Researcher: How does a helical minibinder grip a surface of strands and loops where hydrophobic side chains lie among polar and charged ones? The target is a DUF2190 domain-containing protein from an uncultured Caudovirales phage.

Target sequence: MAFSENMSTRSYVTSAAVSQFRFIVMTNGLAAHVGTAGARADAVSITDASASGKSVAGAFIGRVTVTAGGTISKGGVVSSNASGQAIAATTGHIIMGTALEDAVSGQVISIDLRLDGTAA

Starting binder, our first reference: QLHLKNMSPDEFENWLTKIAKKPKKTQQRAIRQVQKQVKKLSKKEAKKLLKAANKAQKKLSDAPDPADAALHDQQQQFYVQNIQIFRRRIA

Structure prediction before any mutation:
């Protein structure tokens, strides 16, 4: 059985440069990387933006791709590091998703995105 | 008619830019064609076409005027869907 792997995205104006495939947070409607490890993100950037005042697409529902910032095991819960990269969630981190594949730092991997605010 | 296996990165970039200006239904049909054909590409071929998709998307790097926000978002969603299709093939 083939399944659709759709996601929902919105376009945001940036407050800083945003790398592709990073956890982002909206502050006063403007997008930037999550800047604190374990903090809640609002979306994952699917496009990049070179500076503040540019357009970035952020995915907030579905299966998304995100840059790993460390070793992740398939099936493990992930959170953001201080650069918006996915890491294995540790105690107190807000869970941002479940990894669909193993990762090492620098790999772009799929996750099932979670935005419910649950702490690890 | 789309033939991903036979397209250079420049041809694909131009095709994406053309389709991004078409109505939503045309974009949706194009996405289904890309999804079907990407499975036949090697990871190396998919990486090259992903770079082309990112290049095409950069034409939307500026924030739009408010009157153009809906059109900008429609075009952005088309590029995003293509980017994700290739990322998933590469992964």
């Amino acid at each position: 059985m083939a399944f659709s792997e759709n996601m929902s995205t919105r376009s945001y104006v940036t407050s800083a440069a945003v790398s592709q495939f990073r956890f982002i947070v909206m502050t006063n409607g403007l997008a930037a990387h999550v800047g604190t490890a374990g903090a809640r993100a609002d979306a994952v950037s699917i496009t990049d933006a070179s500076a503040s005042g540019k357009s970035v697409a952020g995915a907030f529902i579905g299966r998304v791709t995100v840059t790993a910032g460390g070793t992740i095991s398939k099936g493990g819960v992930v959170s953001s590091n201080a650069s918006g990269q996915a890491i294995a969630a540790t105690t107190g981190h807000i869970i941002m998703g479940t990894a669909l594949e193993d990762a090492v730092s620098g790999q772009v991997i799929s996750i099932d995105l979670r935005l419910d605010g649950t702490a690890a | 008619q789309l033939h991903l296996k036979n397209m250079s990165p420049d041809e694909f970039e131009n095709w994406l830019t053309k389709i991004a200006k078409k109505p939503k239904k045309t974009q949706q049909r194009a996405i289904r064609q890309v999804q079907k054909q990407v499975k036949k590409l090697s990871k190396k071929e998919a990486k090259k076409l992903l770079k082309a998709a990112n290049k095409a998307q950069k034409k939307l790097s500026d924030a739009p005027d408010p009157a153009d926000a809906a059109l900008h978002d429609q075009q952005q969603q088309f590029y995003v869907q293509n980017i994700q299709i290739f990322r998933r093939r590469i992964a």

Modeller: The binder approaches mainly with its third and fourth helices. Every structure and binding outcome here is a computational prediction, not a measurement.

Researcher: Take L60F+Q76N in the binder. L60 grazes target S55, while Q76 hydrogen-bonds to it and rests against target A57. Would this mutant bind more weakly or more strongly?

Modeller: Much more weakly, by prediction. F60 finds no stable contact, and the shorter N76 bonds to target S11 instead. Lost reach may matter, but the mutations aren't separated.

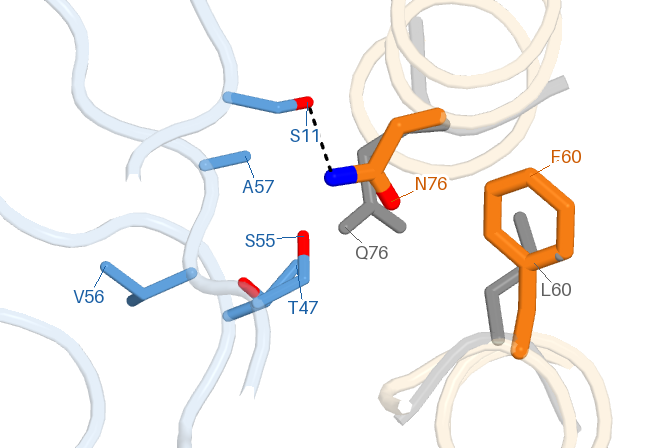
Q76N and L60F near target S11, S55 and A57, with old side chains gray, new ones orange and target residues blue. In every panel, a dashed line is a polar contact in that particular model; the text counts only contacts that most of the models share.

Researcher: K24 has no lasting target contact, and K58 forms a salt bridge with target D48. True or false: K24L+K58R would favor binding.

Modeller: True, as modelled, and this becomes the reference. L24 makes no stable contact either, while R58 keeps the bridge. Arginine's guanidinium may pair better with the carboxylate, though neither mutation is isolated.

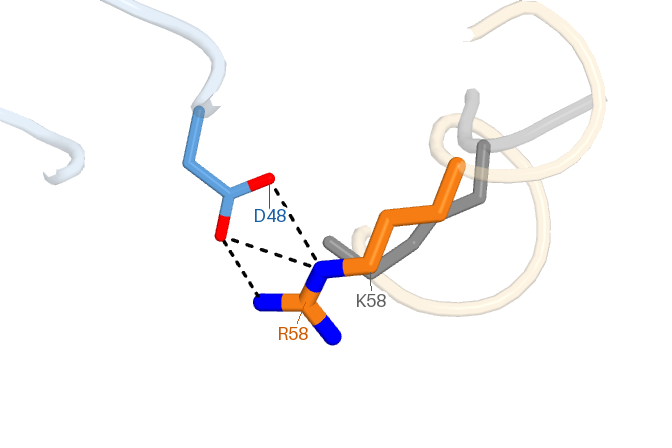
K58R beside target D48.

Researcher: R58 bridges to target D48, L60 skims target S55, and R87 lies against target F21 and V108, bonding to the latter's backbone. Does R58Y+L60I+R87K weaken binding?

Modeller: Yes, severely, in the prediction. Y58 hydrogen-bonds to D48 but has no charge, I60 stays marginal, and K87 keeps the packing without the backbone bond. The lost salt bridge is one plausible cause.

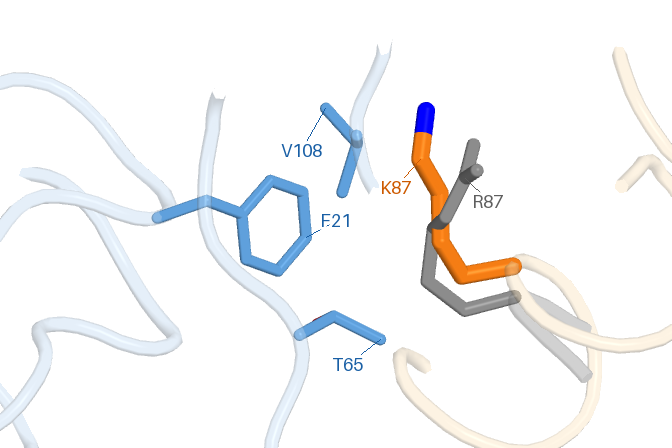
R87K with target F21, T65 and V108.

Researcher: H72 hydrogen-bonds to target S55. Would H72D compromise the binder's hold?

Modeller: Yes, a large loss is predicted. D72 only brushes target S11 and S55, and the binder shifts position. Histidine's bond probably helps seat the fourth helix, and the shorter, charged aspartate doesn't reproduce it.

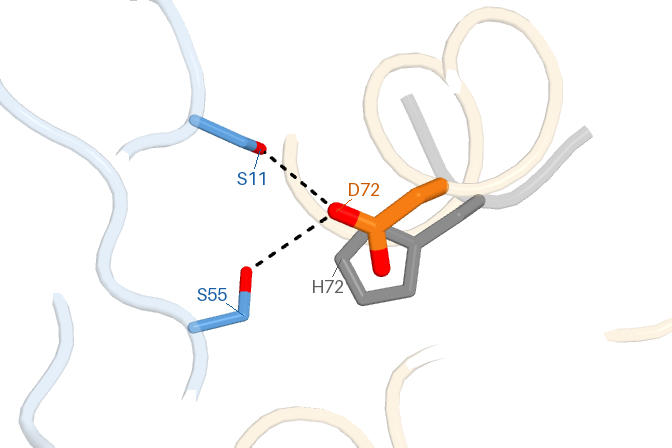
H72D near target S11 and S55.

Researcher: The binder's last residue, A91, just reaches target E101. What's the binding outcome of A91Q?

Modeller: A predicted improvement, so the reference takes it on. Q91 hydrogen-bonds to target E101 and S110. Its length and amide apparently engage polar partners that a methyl group cannot.

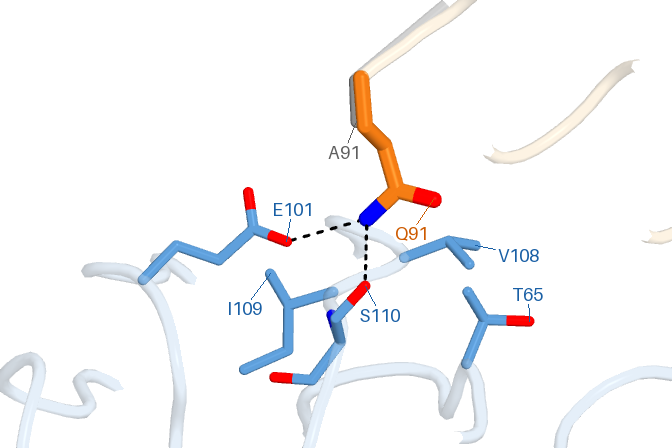
A91Q with target E101, V108 and S110.

Researcher: N54 hydrogen-bonds to target Q20, and V80 sits against target I46. Would N54E+V80A bind more weakly or more strongly than the reference?

Modeller: More weakly, the prediction says. E54 still bonds to Q20 and A80 still meets I46, so these contacts don't explain the drop. Elsewhere, binder Q76 loses target A57, and binder Q77 its bond to target T9.

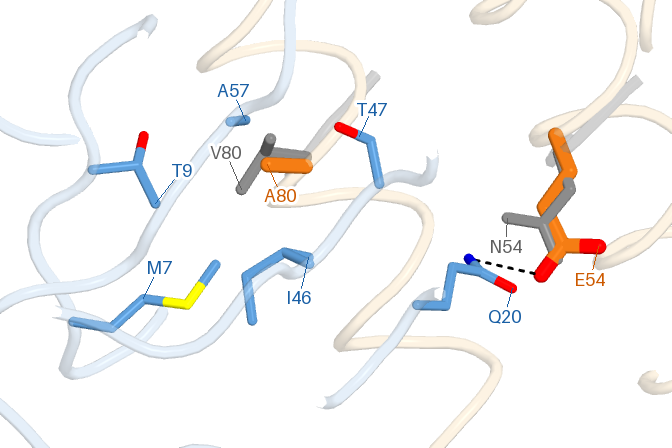
V80A and N54E with target I46 and Q20.

Researcher: R87 leans on target F21 and V108. True or false: R87M would favor binding.

Modeller: False; predicted binding is unaffected, and arginine stays. M87 covers both residues and adds target T65, though binder Q91 loses its bond to target E101. A long nonpolar chain seems able to stand in for arginine's stem.

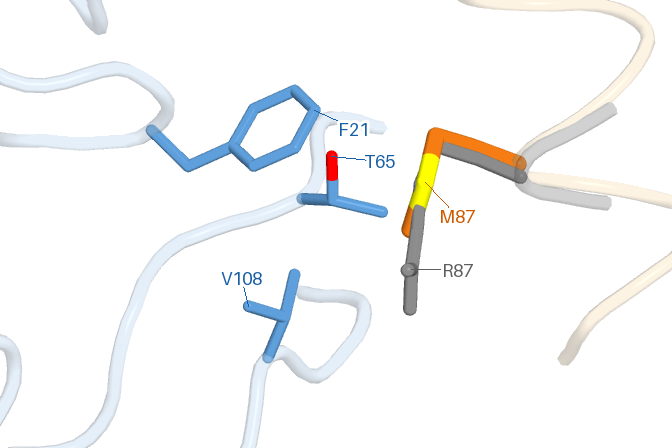
R87M against target F21, T65 and V108.

Researcher: P64, in a binder loop, has no persistent target contact. Does P64Y weaken binding?

Modeller: No, modelled binding looks unaffected, and proline stays. Y64 settles against target V13 and S55, but binder D62 loses its salt bridge to target K54. The gains and losses may cancel.

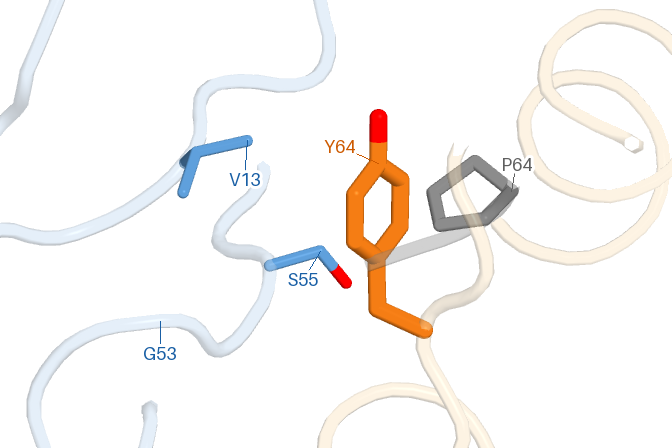
P64Y near target V13, G53 and S55.

Researcher: Would N54Q, at the residue bonded to target Q20, compromise the hold?

Modeller: Yes, the predicted hold is far weaker. Q54 hardly reaches Q20, and binder I83 comes away from target F21. The amide is unchanged, so the extra methylene presumably spoils the fit.

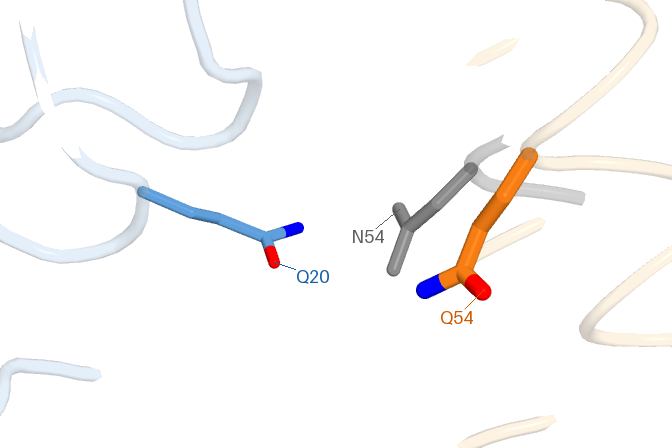
N54Q beside target Q20.

Researcher: I83 contacts target F21, and Q84 target M7. R88 forms a salt bridge with target E5 and bonds to the backbones of E5 and target R63, close to R63's like charge. What's the outcome of I83L+Q84N+R88A?

Modeller: A large reduction in predicted binding. L83 and N84 make only glancing contacts, and A88 has no stable partner. Any relief from charge repulsion seems outweighed, but the blame can't be divided.

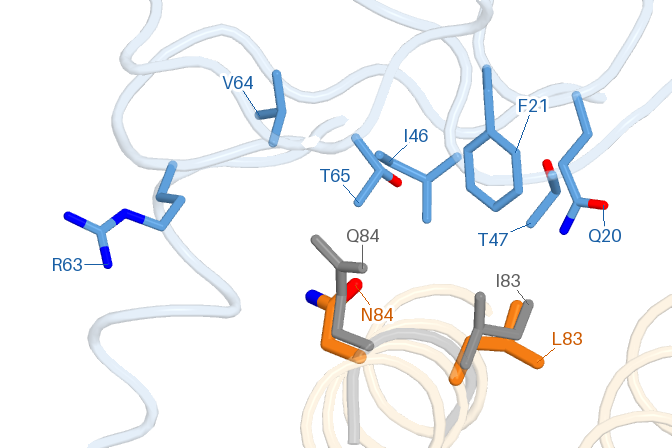
I83L and Q84N near target F21, I46 and T65.

Researcher: V80 touches target I46. Would V80A alone bind more weakly or more strongly?

Modeller: Probably neither; the predictions are roughly equal, and the reference stands. A80 still meets I46, so a methyl seems sufficient. That points to N54E as the liability in the earlier pair.

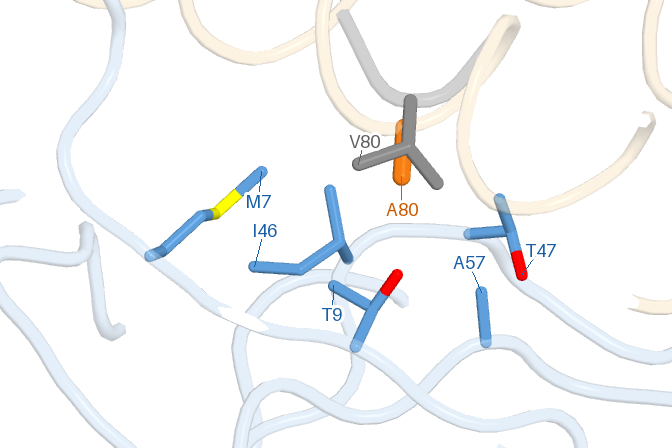
V80A near target M7, T9 and I46.

Researcher: True or false: N54H, replacing target Q20's hydrogen-bond partner, would favor binding.

Modeller: False; it is expected to disfavor binding sharply. H54 only grazes Q20, and binder I83 again loses target F21. Glutamate, glutamine and histidine are all larger than asparagine, which suggests a tight constraint on size.

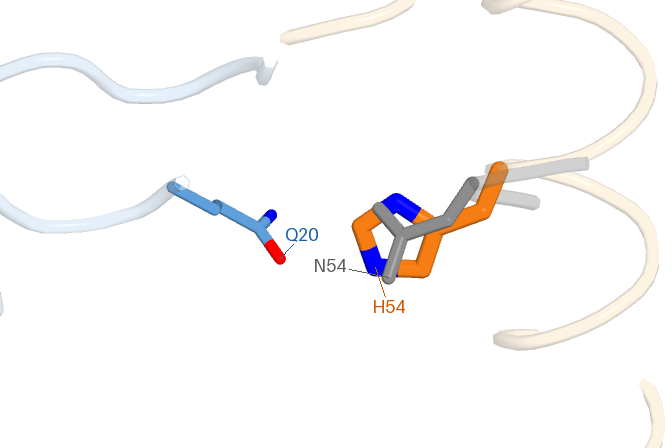
N54H beside target Q20.

Researcher: H72 and Q76 both hydrogen-bond to target S55, and Q76 also touches target A57. Does H72N+Q76W weaken binding?

Modeller: Yes, greatly, as computed. N72 has no firm contact, W76 spreads over target S11, T47, S55 and A57, and the binder moves. Broader packing apparently cannot replace the bonds to S55.

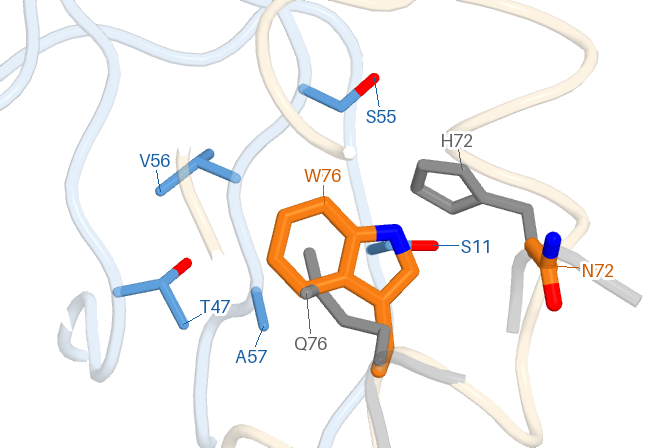
Q76W and H72N with target S11, T47, S55 and A57.

Researcher: Q84 rests on target M7, and R87 on target F21 and V108. Would Q84M+R87M compromise the hold?

Modeller: Unlikely; the predicted hold stays about the same, so neither is kept. Both methionines retain those contacts and reach target T65, and M84 adds target I46. This patch seems to accept extra nonpolar contact without rewarding it.

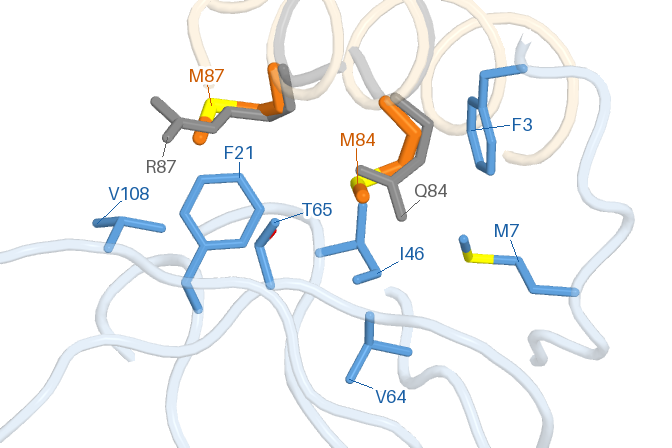
Q84M and R87M with target M7, F21, I46, T65 and V108.

Researcher: A63 lightly touches target V13, G53, K54 and S55. Q76 bonds to S55 and meets target A57. What's the outcome of A63V+Q76R?

Modeller: A steep predicted reduction. V63 presses against V13 and K54, R76 keeps glutamine's contacts, and binder Q84 loses target M7. Added bulk or charge could be responsible, but the contacts don't settle it.

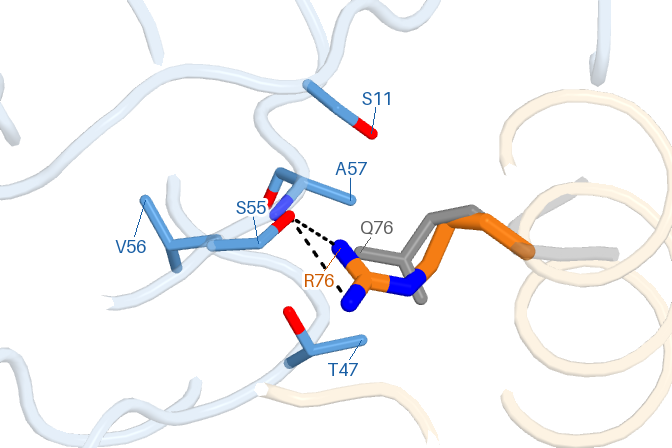
Q76R near target S11, S55 and A57.

Researcher: Q57 lies against target T47, V80 against target I46, and Q81 has no consistent partner. Would Q57N+V80A+Q81H bind more weakly or more strongly?

Modeller: More strongly, by prediction, making it the reference. N57 and A80 keep their contacts, while H81 nestles against target F3 and M7 and bonds to M7's backbone. V80A alone was neutral, so the other mutations or the combination may matter; histidine's role is plausible but not isolated.

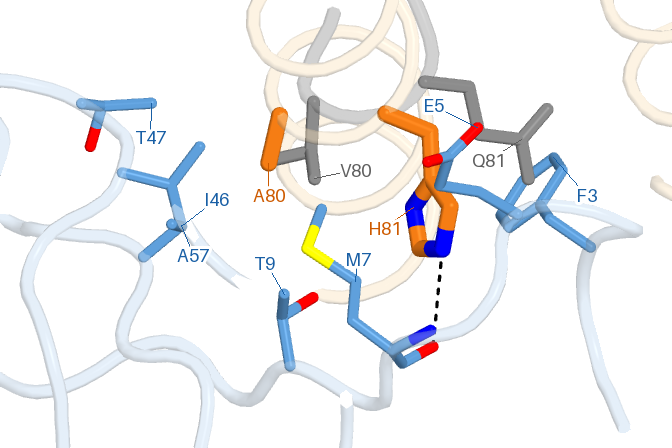
V80A and Q81H with target F3, M7 and I46.

Researcher: L24, in the second helix, now contacts target F3. True or false: L24A would favor binding.

Modeller: False; computed binding is about equal, and leucine stays. A24 loses F3, so that contact appears dispensable. This also hints that K58R mattered more than the leucine's packing.

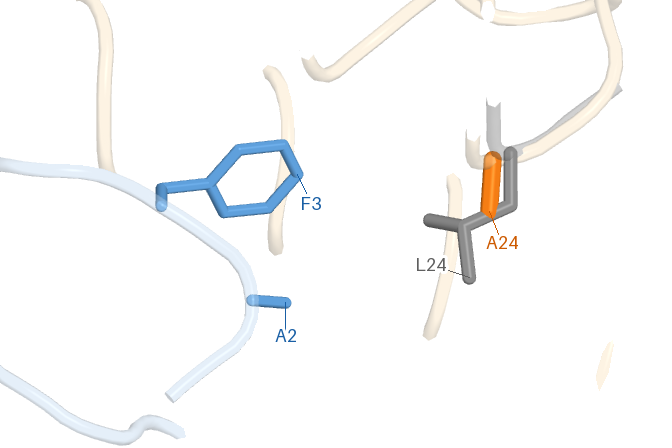
L24A near target A2 and F3.

Researcher: R58 bridges to target D48. H81 touches target F3 and M7, bonding to M7's backbone, and R87 covers target F21, T65 and V108. Does R58K+H81Q+R87Y weaken binding?

Modeller: Yes, it is predicted to. K58 loses the bridge, Y87 gives up T65, and binder I83 leaves target F21 and I46. Q81 keeps histidine's contacts and adds target E5, so the visible losses lie elsewhere, though no single cause is established.

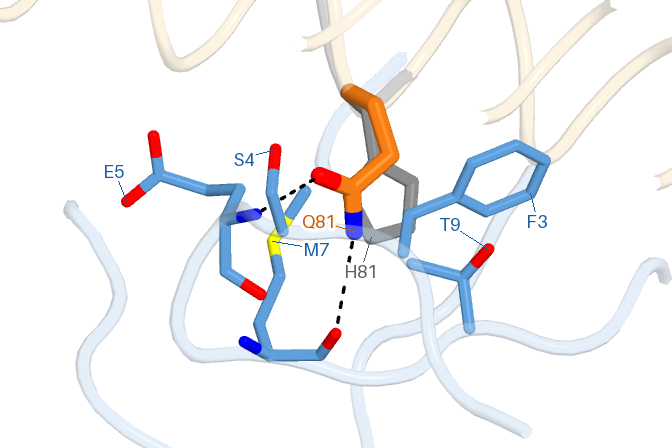
H81Q with target F3, E5 and M7.

Researcher: Which design comes out best overall?

Modeller: The one carrying K24L+Q57N+K58R+V80A+Q81H+A91Q. Its interface is confidently modelled, and it is predicted to bind far better than the start.

Final binder: QLHLKNMSPDEFENWLTKIAKKPLKTQQRAIRQVQKQVKKLSKKEAKKLLKAANKANRKLSDAPDPADAALHDQQQQFYAHNIQIFRRRIQ

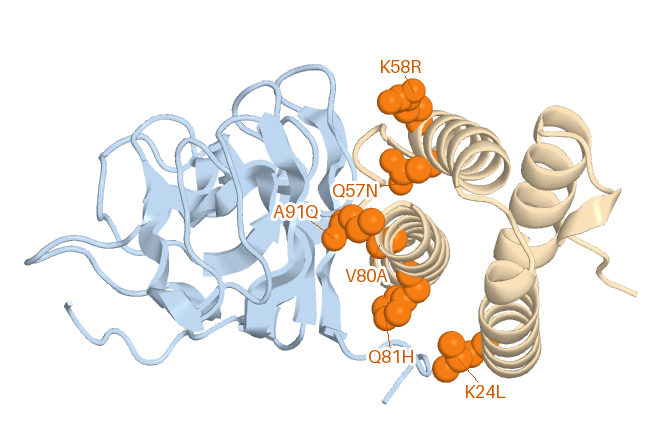
The final complex, with the target pale blue, the binder pale orange and side chains that differ from the start as orange spheres.

Researcher: What does this target want from a binder?

Modeller: The predictions favor well-fitted polar anchors around a partly hydrophobic patch. Single mutations give the clearest evidence: asparagine at binder position 54 for target Q20, histidine at 72 for target S55, and glutamine at 91 for target E101 and S110. Combined mutations more tentatively support arginine at 58 for target D48, glutamine at 76 for target S55 and A57, and histidine at 81 for target F3 and M7.

Along the fourth helix, the modelled interface has binder I83 on target F21 and I46, and binder R88 beside target R63. Alanine suffices at 80. Long side chains suit 84 and 87, which lie over target M7, T65 and V108, and methionine is tolerated there.

The predictions argue against enlarging binder position 54, shortening 72, replacing Q76, or changing 83, 84 and 88 together. Extra contact alone is a poor guide: tyrosine at 64 and the methionines add it without any predicted gain.